# Antibody Fv mutations against an Actinomycetes PRC-barrel domain-containing protein

Target, the PRC-barrel domain-containing protein: MFEADDIRDWQGEDVVDVNGSKIGPFEQTYFDNTTEQPVFATVRIGLPGKRRYVFVPLDGARVSPKYVRVQWEKDVVKEAPYLEPEGELTGDQEPEIFEHFGYEYHRGATGERRLGRR

Starting Fv, with heavy (HC) and light (LC) chains each numbered sequentially: VH: QVQLVQSGAEVRKPGASTKVSCKASGYTIKFGPIHWVRQAPGQGLEWMGIINLYNGNTTYAQKLQGRVTMTRDTSTSTVYMELSSLRSEDTAVYYCARELKIIFTDEYWLAYWGQGTLVTVSS VL: QSVLTQPSSVSGTPGQRVTISCSGSSSNIGAHGANWYQQLPGTAPKLLIYGNNIRASGVPDRFSGSKSGTSASLAISGLQSEDEADYYCAAKDSRSPRFVFGGGTKLTVL

Predicted structure:
Amino acid sequence: MFEADDIRDWQGEDVVDVNGSKIGPFEQTYFDNTTEQPVFATVRIGLPGKRRYVFVPLDGARVSPKYVRVQWEKDVVKEAPYLEPEGELTGDQEPEIFEHFGYEYHRGATGERRLGRR
Amino acid sequence: QVQLVQSGAEVRKPGASTKVSCKASGYTIKFGPIHWVRQAPGQGLEWMGIINLYNGNTTYAQKLQGRVTMTRDTSTSTVYMELSSLRSEDTAVYYCARELKIIFTDEYWLAYWGQGTLVTVSS
Amino acid sequence: QSVLTQPSSVSGTPGQRVTISCSGSSSNIGAHGANWYQQLPGTAPKLLIYGNNIRASGVPDRFSGSKSGTSASLAISGLQSEDEADYYCAAKDSRSPRFVFGGGTKLTVL
């Protein structure tokens, strides 16, 4: 388990899968709007000009000096919902992100979205 | 809404095999764990096994090891359970069920259930 | 032979509160909590309670759940005739990817 401050300076650090295989560099942290805790990161994949930022859960992630290890296999992460380099996360994508990884998804009481950036 | 729709009822003779399908629709759920649970007439729920749609990994109930095979087709969001060397005590309703979890917790449950498939083994 | 232990039957009259117990271990209810399913005759199990005490969508608030250590309880207040069904507790195992079930409790509404 880690705190938001632990990941603030991770821009460009490697994210590796549960087995230690490299997925790609860390891009952005997404927070749960209700708990204000980091719950997903985006990871850059693909070649220049064809980049995608795939979502990966931080549930069970472990931080080391050189990388962040997540608890998912690279192939699962690479099939996850993604953003284009200048794309914005939409509320409609949120259920798909959670359910791709087998997590329950609920919106807030008045329909507000669950994920946000800082 | 996620729905799990199973194949129709079957009648089989002892020694035969049966293969039950479970197709998911709604959000894309081609990844994630699907459990199979059966219920003989007048009996309780019996866990048979799990297939992890992420990688196809399976774990089976020890009692059924060697007779049960679970497979997946991620392109159609469908899982299959095949039970071989059928016996009369395999007569049951067979359910598929999708496991969900609350992120950052150790809380798991079977959130979505198929309608069930009756498999009758009789001579 | 069920891993979780439930009473085989329970009864009550309309308006009463009834409880159904479920006894497990540190490797199931103790680790991952309990969930509860209702099964009406001829139908698939339906989720009632997950996370020990969270009601599934559409479940009346007269259904409630609780956990103490390695045991769980389902309570039904204001008992109604349509509550007559079989009730199962379940939990994820901590040592394997399996779910374990109670033997089921038949609730009769007199």
């Amino acid at each position: 388990m880690f705190e938001a401050d632990d990941i603030r300076d991770w821009q460009g650090e490697d994210v590796v899968d549960v087995n230690g295989s490299k997925i790609g560099p860390f891009e952005q942290t997404y927070f749960d709007n209700t708990t204000e805790q980091p719950v997903f990161a985006t990871v850059r994949i693909g070649l220049p000009g064809k980049r995608r930022y795939v979502f990966v859960p931080l549930d069970g992630a472990r931080v080391s000096p050189k990388y962040v290890r997540v608890q998912w296999e690279k192939d699962v992460v690479k099939e996850a919902p993604y953003l284009e380099p200048e794309g914005e996360l939409t509320g409609d994508q949120e259920p798909e992100i959670f359910e791709h990884f087998g997590y329950e998804y609920h919106r807030g009481a008045t329909g507000e979205r669950r994920l946000g950036r800082r | 809404q996620v729905q799990l729709v199973q194949s129709g009822a079957e009648v089989r003779k002892p020694g035969a095999s049966t293969k039950v399908s479970c197709k998911a629709s709604g959000y894309t759920i081609k990844f994630g764990p699907i459990h199979w649970v059966r219920q003989a007439p007048g009996q309780g729920l019996e866990w048979m096994g799990i297939i992890n749609l992420y990688n196809g990994n399976t774990t089976y109930a020890q009692k059924l090891q060697g007779r049960v095979t679970m497979t997946r087709d991620t392109s159609t969001s469908t899982v299959y359970m095949e039970l071989s060397s059928l016996r009369s005590e395999d007569t049951a309703v067979y359910y598929c069920a999708r496991e969900l979890k609350i992120i950052f917790t150790d809380e798991y449950w079977l959130a979505y259930w198929g309608q069930g498939t009756l498999v009758t083994v009789s001579s | 032979q069920s891993v979780l232990t439930q009473p085989s039957s329970v009864s009550g009259t309309p308006g009463q509160r009834v409880t159904i117990s479920c006894s497990g271990s540190s490797s199931n209810i103790g680790a991952h909590g309990a969930n509860w399913y209702q099964q009406l005759p001829g139908t698939a199990p339906k989720l009632l309670i997950y996370g020990n005490n969270i009601r599934a969508s559409g479940v009346p608030d007269r259904f409630s759940g609780s956990k103490s250590g390695t045991s769980a309880s389902l309570a039904i207040s204001g008992l109604q005739s349509e509550d007559e069904a079989d009730y199962y507790c379940a939990a994820k195992d901590s040592r394997s990817p399996r779910f374990v079930f109670g033997g089921g409790t038949k609730l009769t509404v007199l």

All structures and binding outcomes described here were computed rather than measured.

## Design 1: HC F104N

HC F104, in CDR-H3, lay against target P38, V39, L58 and D59, with a backbone hydrogen bond to the last. Its mutation to asparagine appeared beneficial to predicted binding, and this design became the reference. HC N104 kept that bond and added one to the backbone of target P38, while HC I103 gained contact with target V39 and HC N55 lost its hydrogen bond to target E73. An amide probably suited this exposed backbone better than a phenyl ring did.

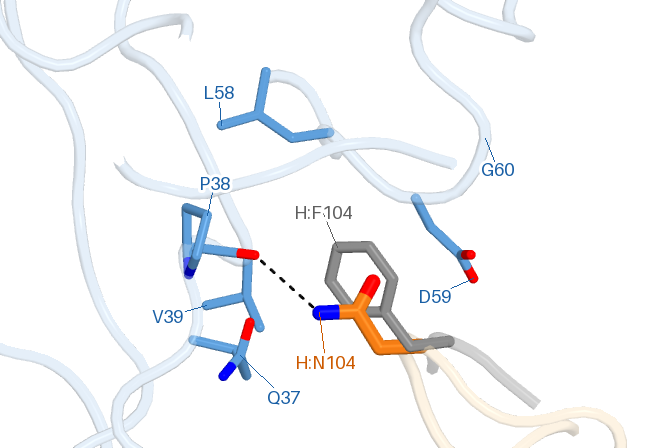
HC F104N, with the old side chain in gray, the new one in orange, and target residues including P38, V39 and D59 in blue. The close-ups each come from a single predicted structure, whose polar contacts are dashed; the text counts only contacts that most of the models share.

## Design 2: HC N104D

HC N104, which bridged target P38 and D59, was changed to aspartate. As a result, much predicted affinity was lost. The backbone bond to target D59 survived, but the bond to target P38 did not. The likely reason was that a carboxylate cannot donate a hydrogen bond, and this one also put negative charge beside target D59.

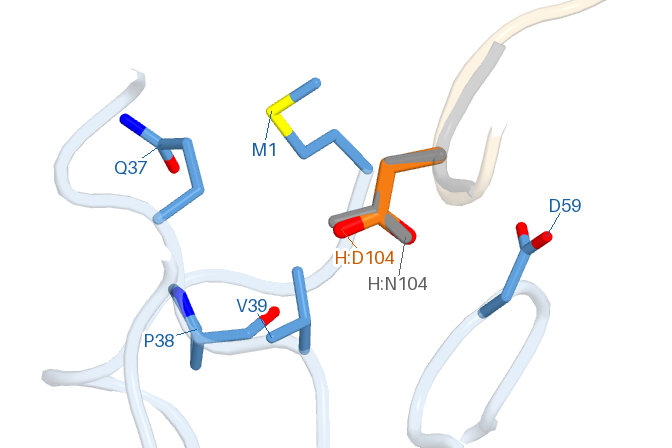
HC N104D beside target P38, V39 and D59.

## Design 3: HC T28R

HC T28, in CDR-H1, only grazed target E99. With arginine introduced, the predicted verdict for binding was essentially no change, and the mutation was not kept. HC R28 brushed target E96 and E99 without forming a salt bridge, which may explain why complementary charge earned nothing. Elsewhere, HC Y54 gained a backbone hydrogen bond with target E73.

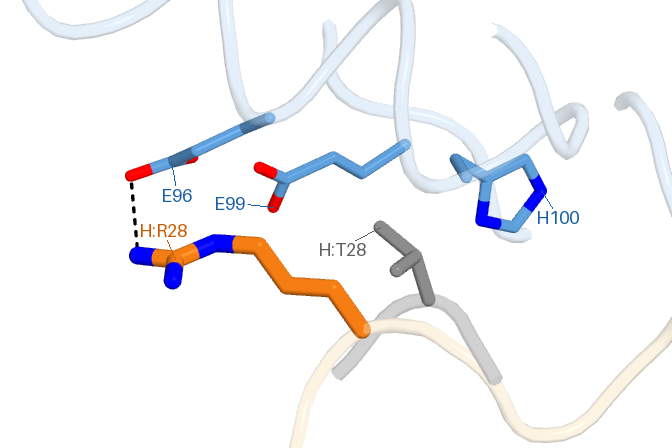
HC T28R with target E96, E99 and H100.

## Design 4: HC F31H

HC F31, in CDR-H1, rested on the target's helical residues V76, E79 and H100. Following its mutation to histidine, the modelled complex was about as stable as the reference. HC H31 still touched target V76 and H100 and hydrogen-bonded to target E79, and the bond from HC N55 to target E73 returned. The polar gains may merely have offset reduced packing.

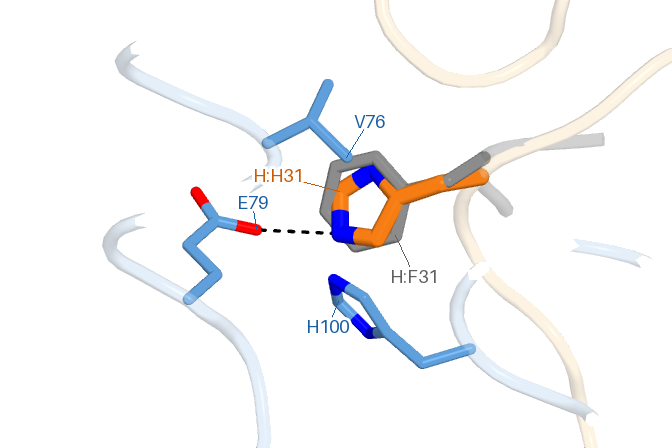
HC F31H with target V76, E79 and H100.

## Design 5: HC I102H

HC I102, in CDR-H3, made only glancing contact with target Y103 and E104. Histidine here appeared highly detrimental to predicted binding. Its own contacts were just as faint, but HC N104 lost both hydrogen bonds, and HC I103 exchanged contact with target D59 for target F98. The damage was probably indirect, through a shift in the loop.

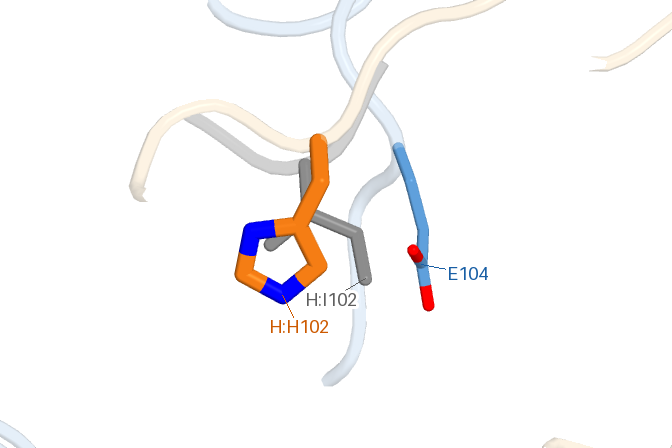
HC I102H near target E104.

## Design 6: HC E99Y

HC E99, at the start of CDR-H3, scarcely reached target G102. As a result of its mutation to tyrosine, predicted affinity was neither gained nor lost. The bond from HC N55 to target E73 reappeared, but the ring engaged the target no further, suggesting a peripheral position.

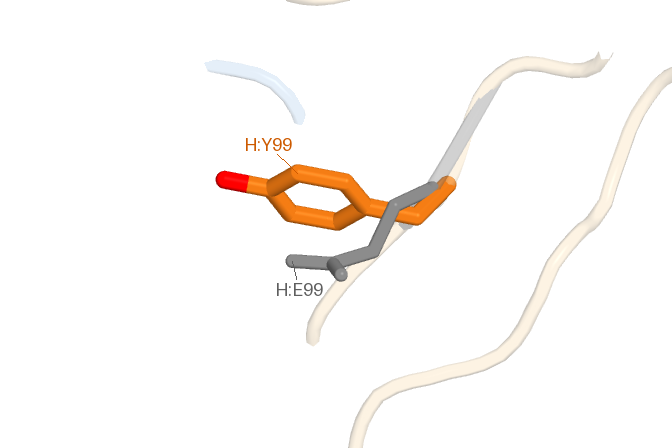
HC E99Y, with no target residue close enough to be drawn.

## Design 7: HC F31Y

This mutation added a hydroxyl to HC F31, the ring against target V76, E79 and H100. The computed verdict for binding was no real change. Tyrosine preserved those contacts and hydrogen-bonded to target E79. As with histidine, that bond may have been worth little more than the bonds to water it replaced.

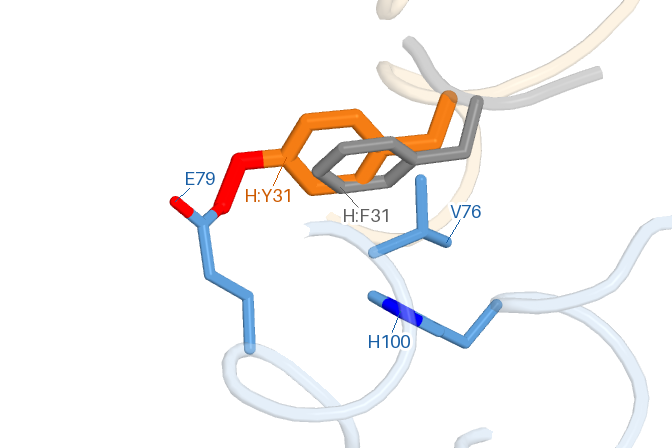
HC F31Y among target V76, E79 and H100.

## Design 8: HC K101L

HC K101, in CDR-H3, formed a salt bridge with target D59, lay against target Y103, and paired its backbone with target G102 and E104. Following mutation to leucine, the complex was predicted to be far less stable. The Fv could not be placed with confidence, so its new contacts were unknown. Losing the charge pair plausibly removed an anchor for the loop.

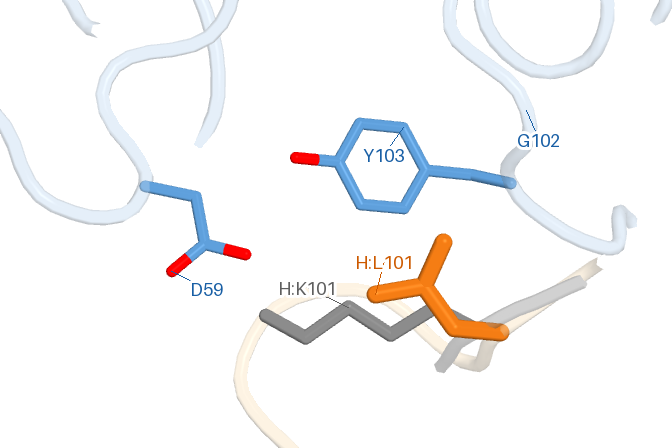
HC K101L with target D59, G102 and Y103.

## Design 9: HC W109L

HC W109, in CDR-H3, leaned on target E104. Its mutation to leucine appeared highly beneficial to predicted binding, and it joined HC F104N in the new reference. Leucine retained the contact, while HC L100 gained packing with target Y103, and HC Y54 both touched and hydrogen-bonded to target E73. The smaller side chain may have let the Fv settle more closely.

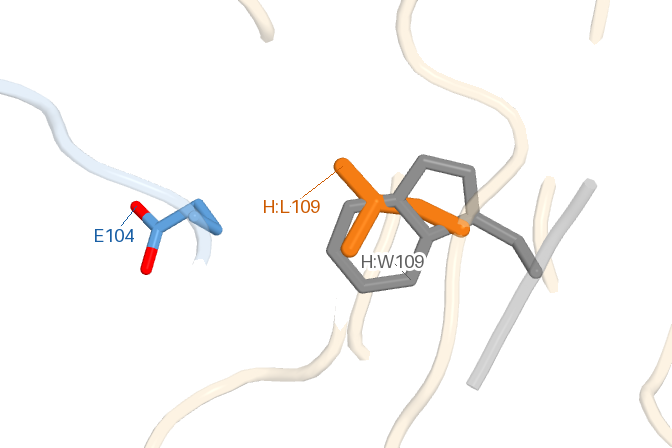
HC W109L beside target E104.

## Design 10: LC I54V

LC I54, in CDR-L2, skimmed target H106. As a result of shortening it to valine, predicted affinity stayed about level with the new reference. Valine had no persistent target contact, so the original touch probably contributed little.

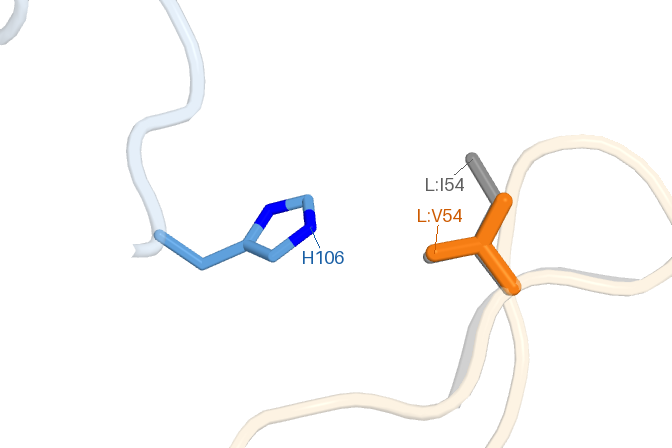
LC I54V near target H106.

## Design 11: HC E107Y

HC E107, in CDR-H3, had no lasting contact with the target. With tyrosine introduced, the predicted verdict was no appreciable change. Tyrosine found no partner either, and the removed charge was presumably too remote from the target's acids to matter.

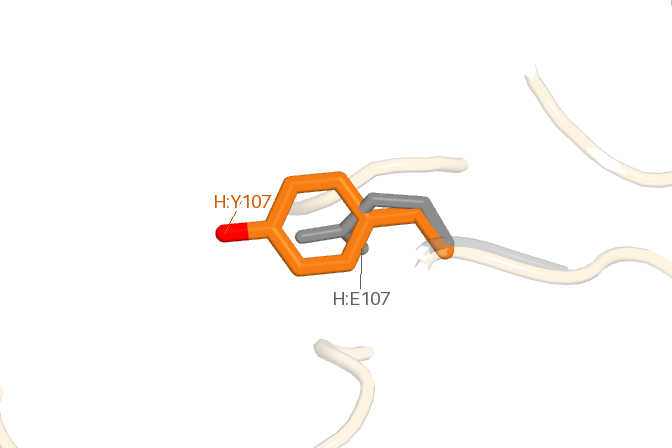
HC E107Y, with no target residue within drawing range.

## Design 12: HC I103V

HC I103, in CDR-H3, nestled against target V39, F40, D59 and Y103. Following mutation to valine, the modelled complex was about equally stable. Valine gave up target F40 but held the rest, and HC I102 gained packing with target E104. A smaller branched side chain apparently sufficed for this largely hydrophobic patch.

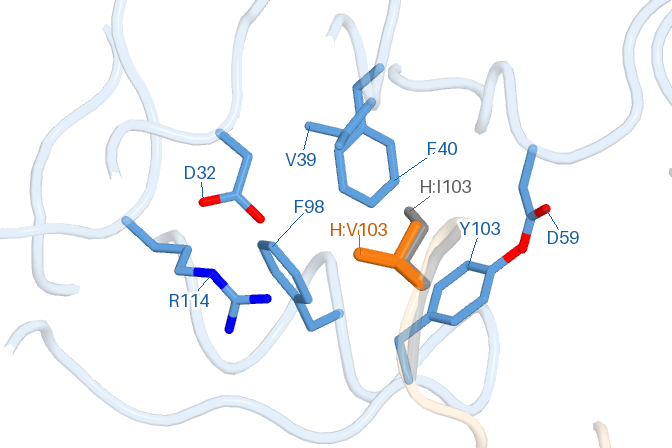
HC I103V among target residues including V39, F40, D59 and Y103.

## Design 13: HC Y54G

HC Y54, in CDR-H2, covered target E73 and V76 and hydrogen-bonded to the former. Its mutation to glycine appeared inconsequential for predicted binding. Glycine made no steady contact and nothing compensated elsewhere, so the contacts did not explain this tolerance.

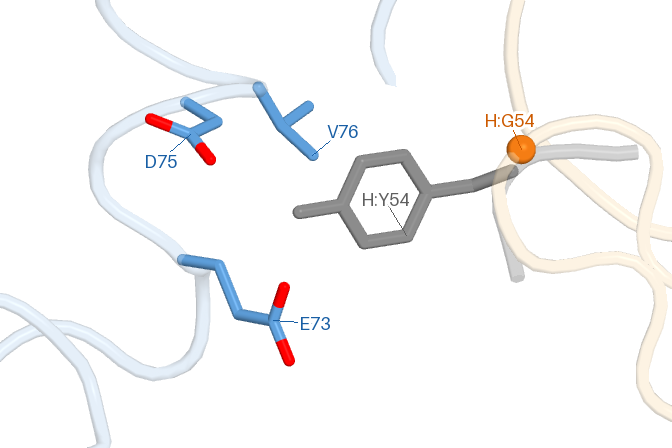
HC Y54G with target E73, D75 and V76.

## Design 14: HC I102R

HC I102, still only brushing target Y103 and E104, was changed to arginine. As a result, computed affinity was neither gained nor lost. Arginine lay against target E104 without a salt bridge, and the neighbouring hydrogen bonds survived. Its flexible chain may have fitted where histidine's rigid ring had not.

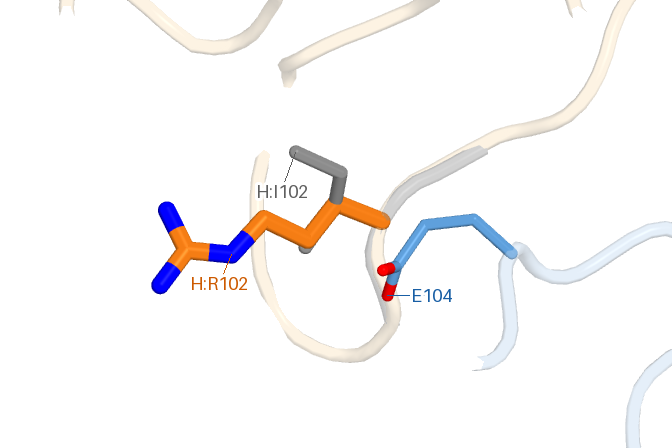
HC I102R beside target E104.

## Design 15: HC I103Y

HC I103 contacted target V39, F40, D59 and Y103 in the reference. With tyrosine introduced, the predicted verdict for binding was impairment. The new residue hydrogen-bonded to the backbone of target V39, L58 and D59, but contact with target F40 and both bonds from HC N104 disappeared. The bulky ring probably displaced its neighbour, costing more than it added.

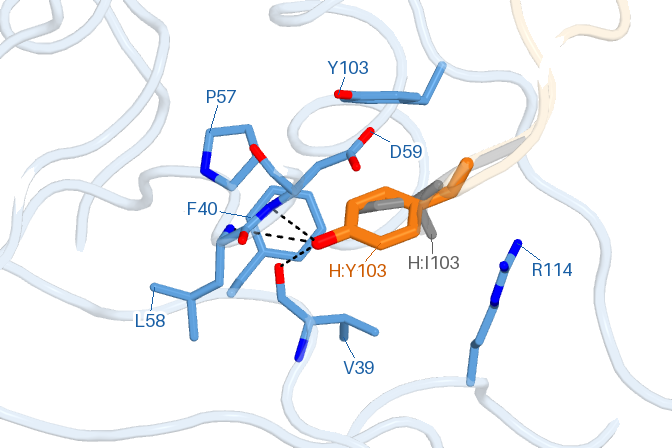
HC I103Y among target residues including V39, F40, L58 and D59.

## The final design: HC F104N with HC W109L

The best design carried only these two mutations. It was predicted to bind far better than the starting Fv, with a confidently modelled interface.

Final Fv: VH: QVQLVQSGAEVRKPGASTKVSCKASGYTIKFGPIHWVRQAPGQGLEWMGIINLYNGNTTYAQKLQGRVTMTRDTSTSTVYMELSSLRSEDTAVYYCARELKIINTDEYLLAYWGQGTLVTVSS VL: QSVLTQPSSVSGTPGQRVTISCSGSSSNIGAHGANWYQQLPGTAPKLLIYGNNIRASGVPDRFSGSKSGTSASLAISGLQSEDEADYYCAAKDSRSPRFVFGGGTKLTVL

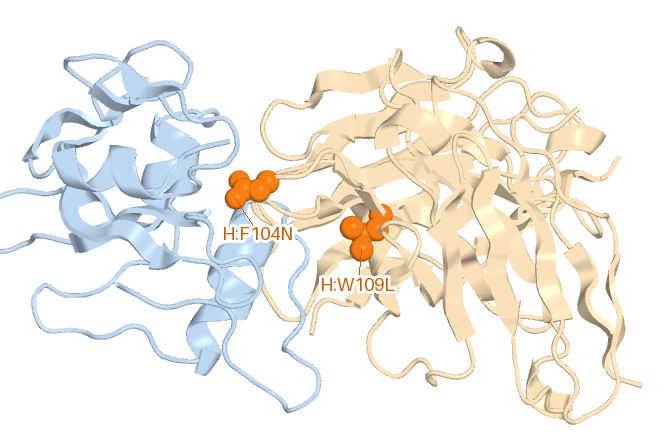
The final complex, with the target in pale blue, the Fv in pale orange, and HC N104 and HC L109 as orange spheres.

## What the predictions favored

CDR-H3 carried the interface, spanning target P38 to F40, D59 and G102 to Y103 and E104. The predictions favored lysine at HC 101 to pair with target D59, isoleucine or valine at HC 103 for the hydrophobic patch, a neutral amide at HC 104 to bond with the target's backbone, and leucine over tryptophan at HC 109.

Around that core, HC K30 formed a salt bridge with target E79, HC Y27 and HC Y112 met target E99, and LC Y50 hydrogen-bonded to target E104 and H106, though none was tested by mutation. The substitutions tried at HC 28, 31, 54, 99 and 107 and LC 54 made little predicted difference.

The predictions disfavored an acid at HC 104, leucine in place of HC K101, histidine at HC 102 and tyrosine at HC 103. Preserving the loop's hydrogen bonds to target P38 and D59 appeared to matter more than adding bonds at the rim.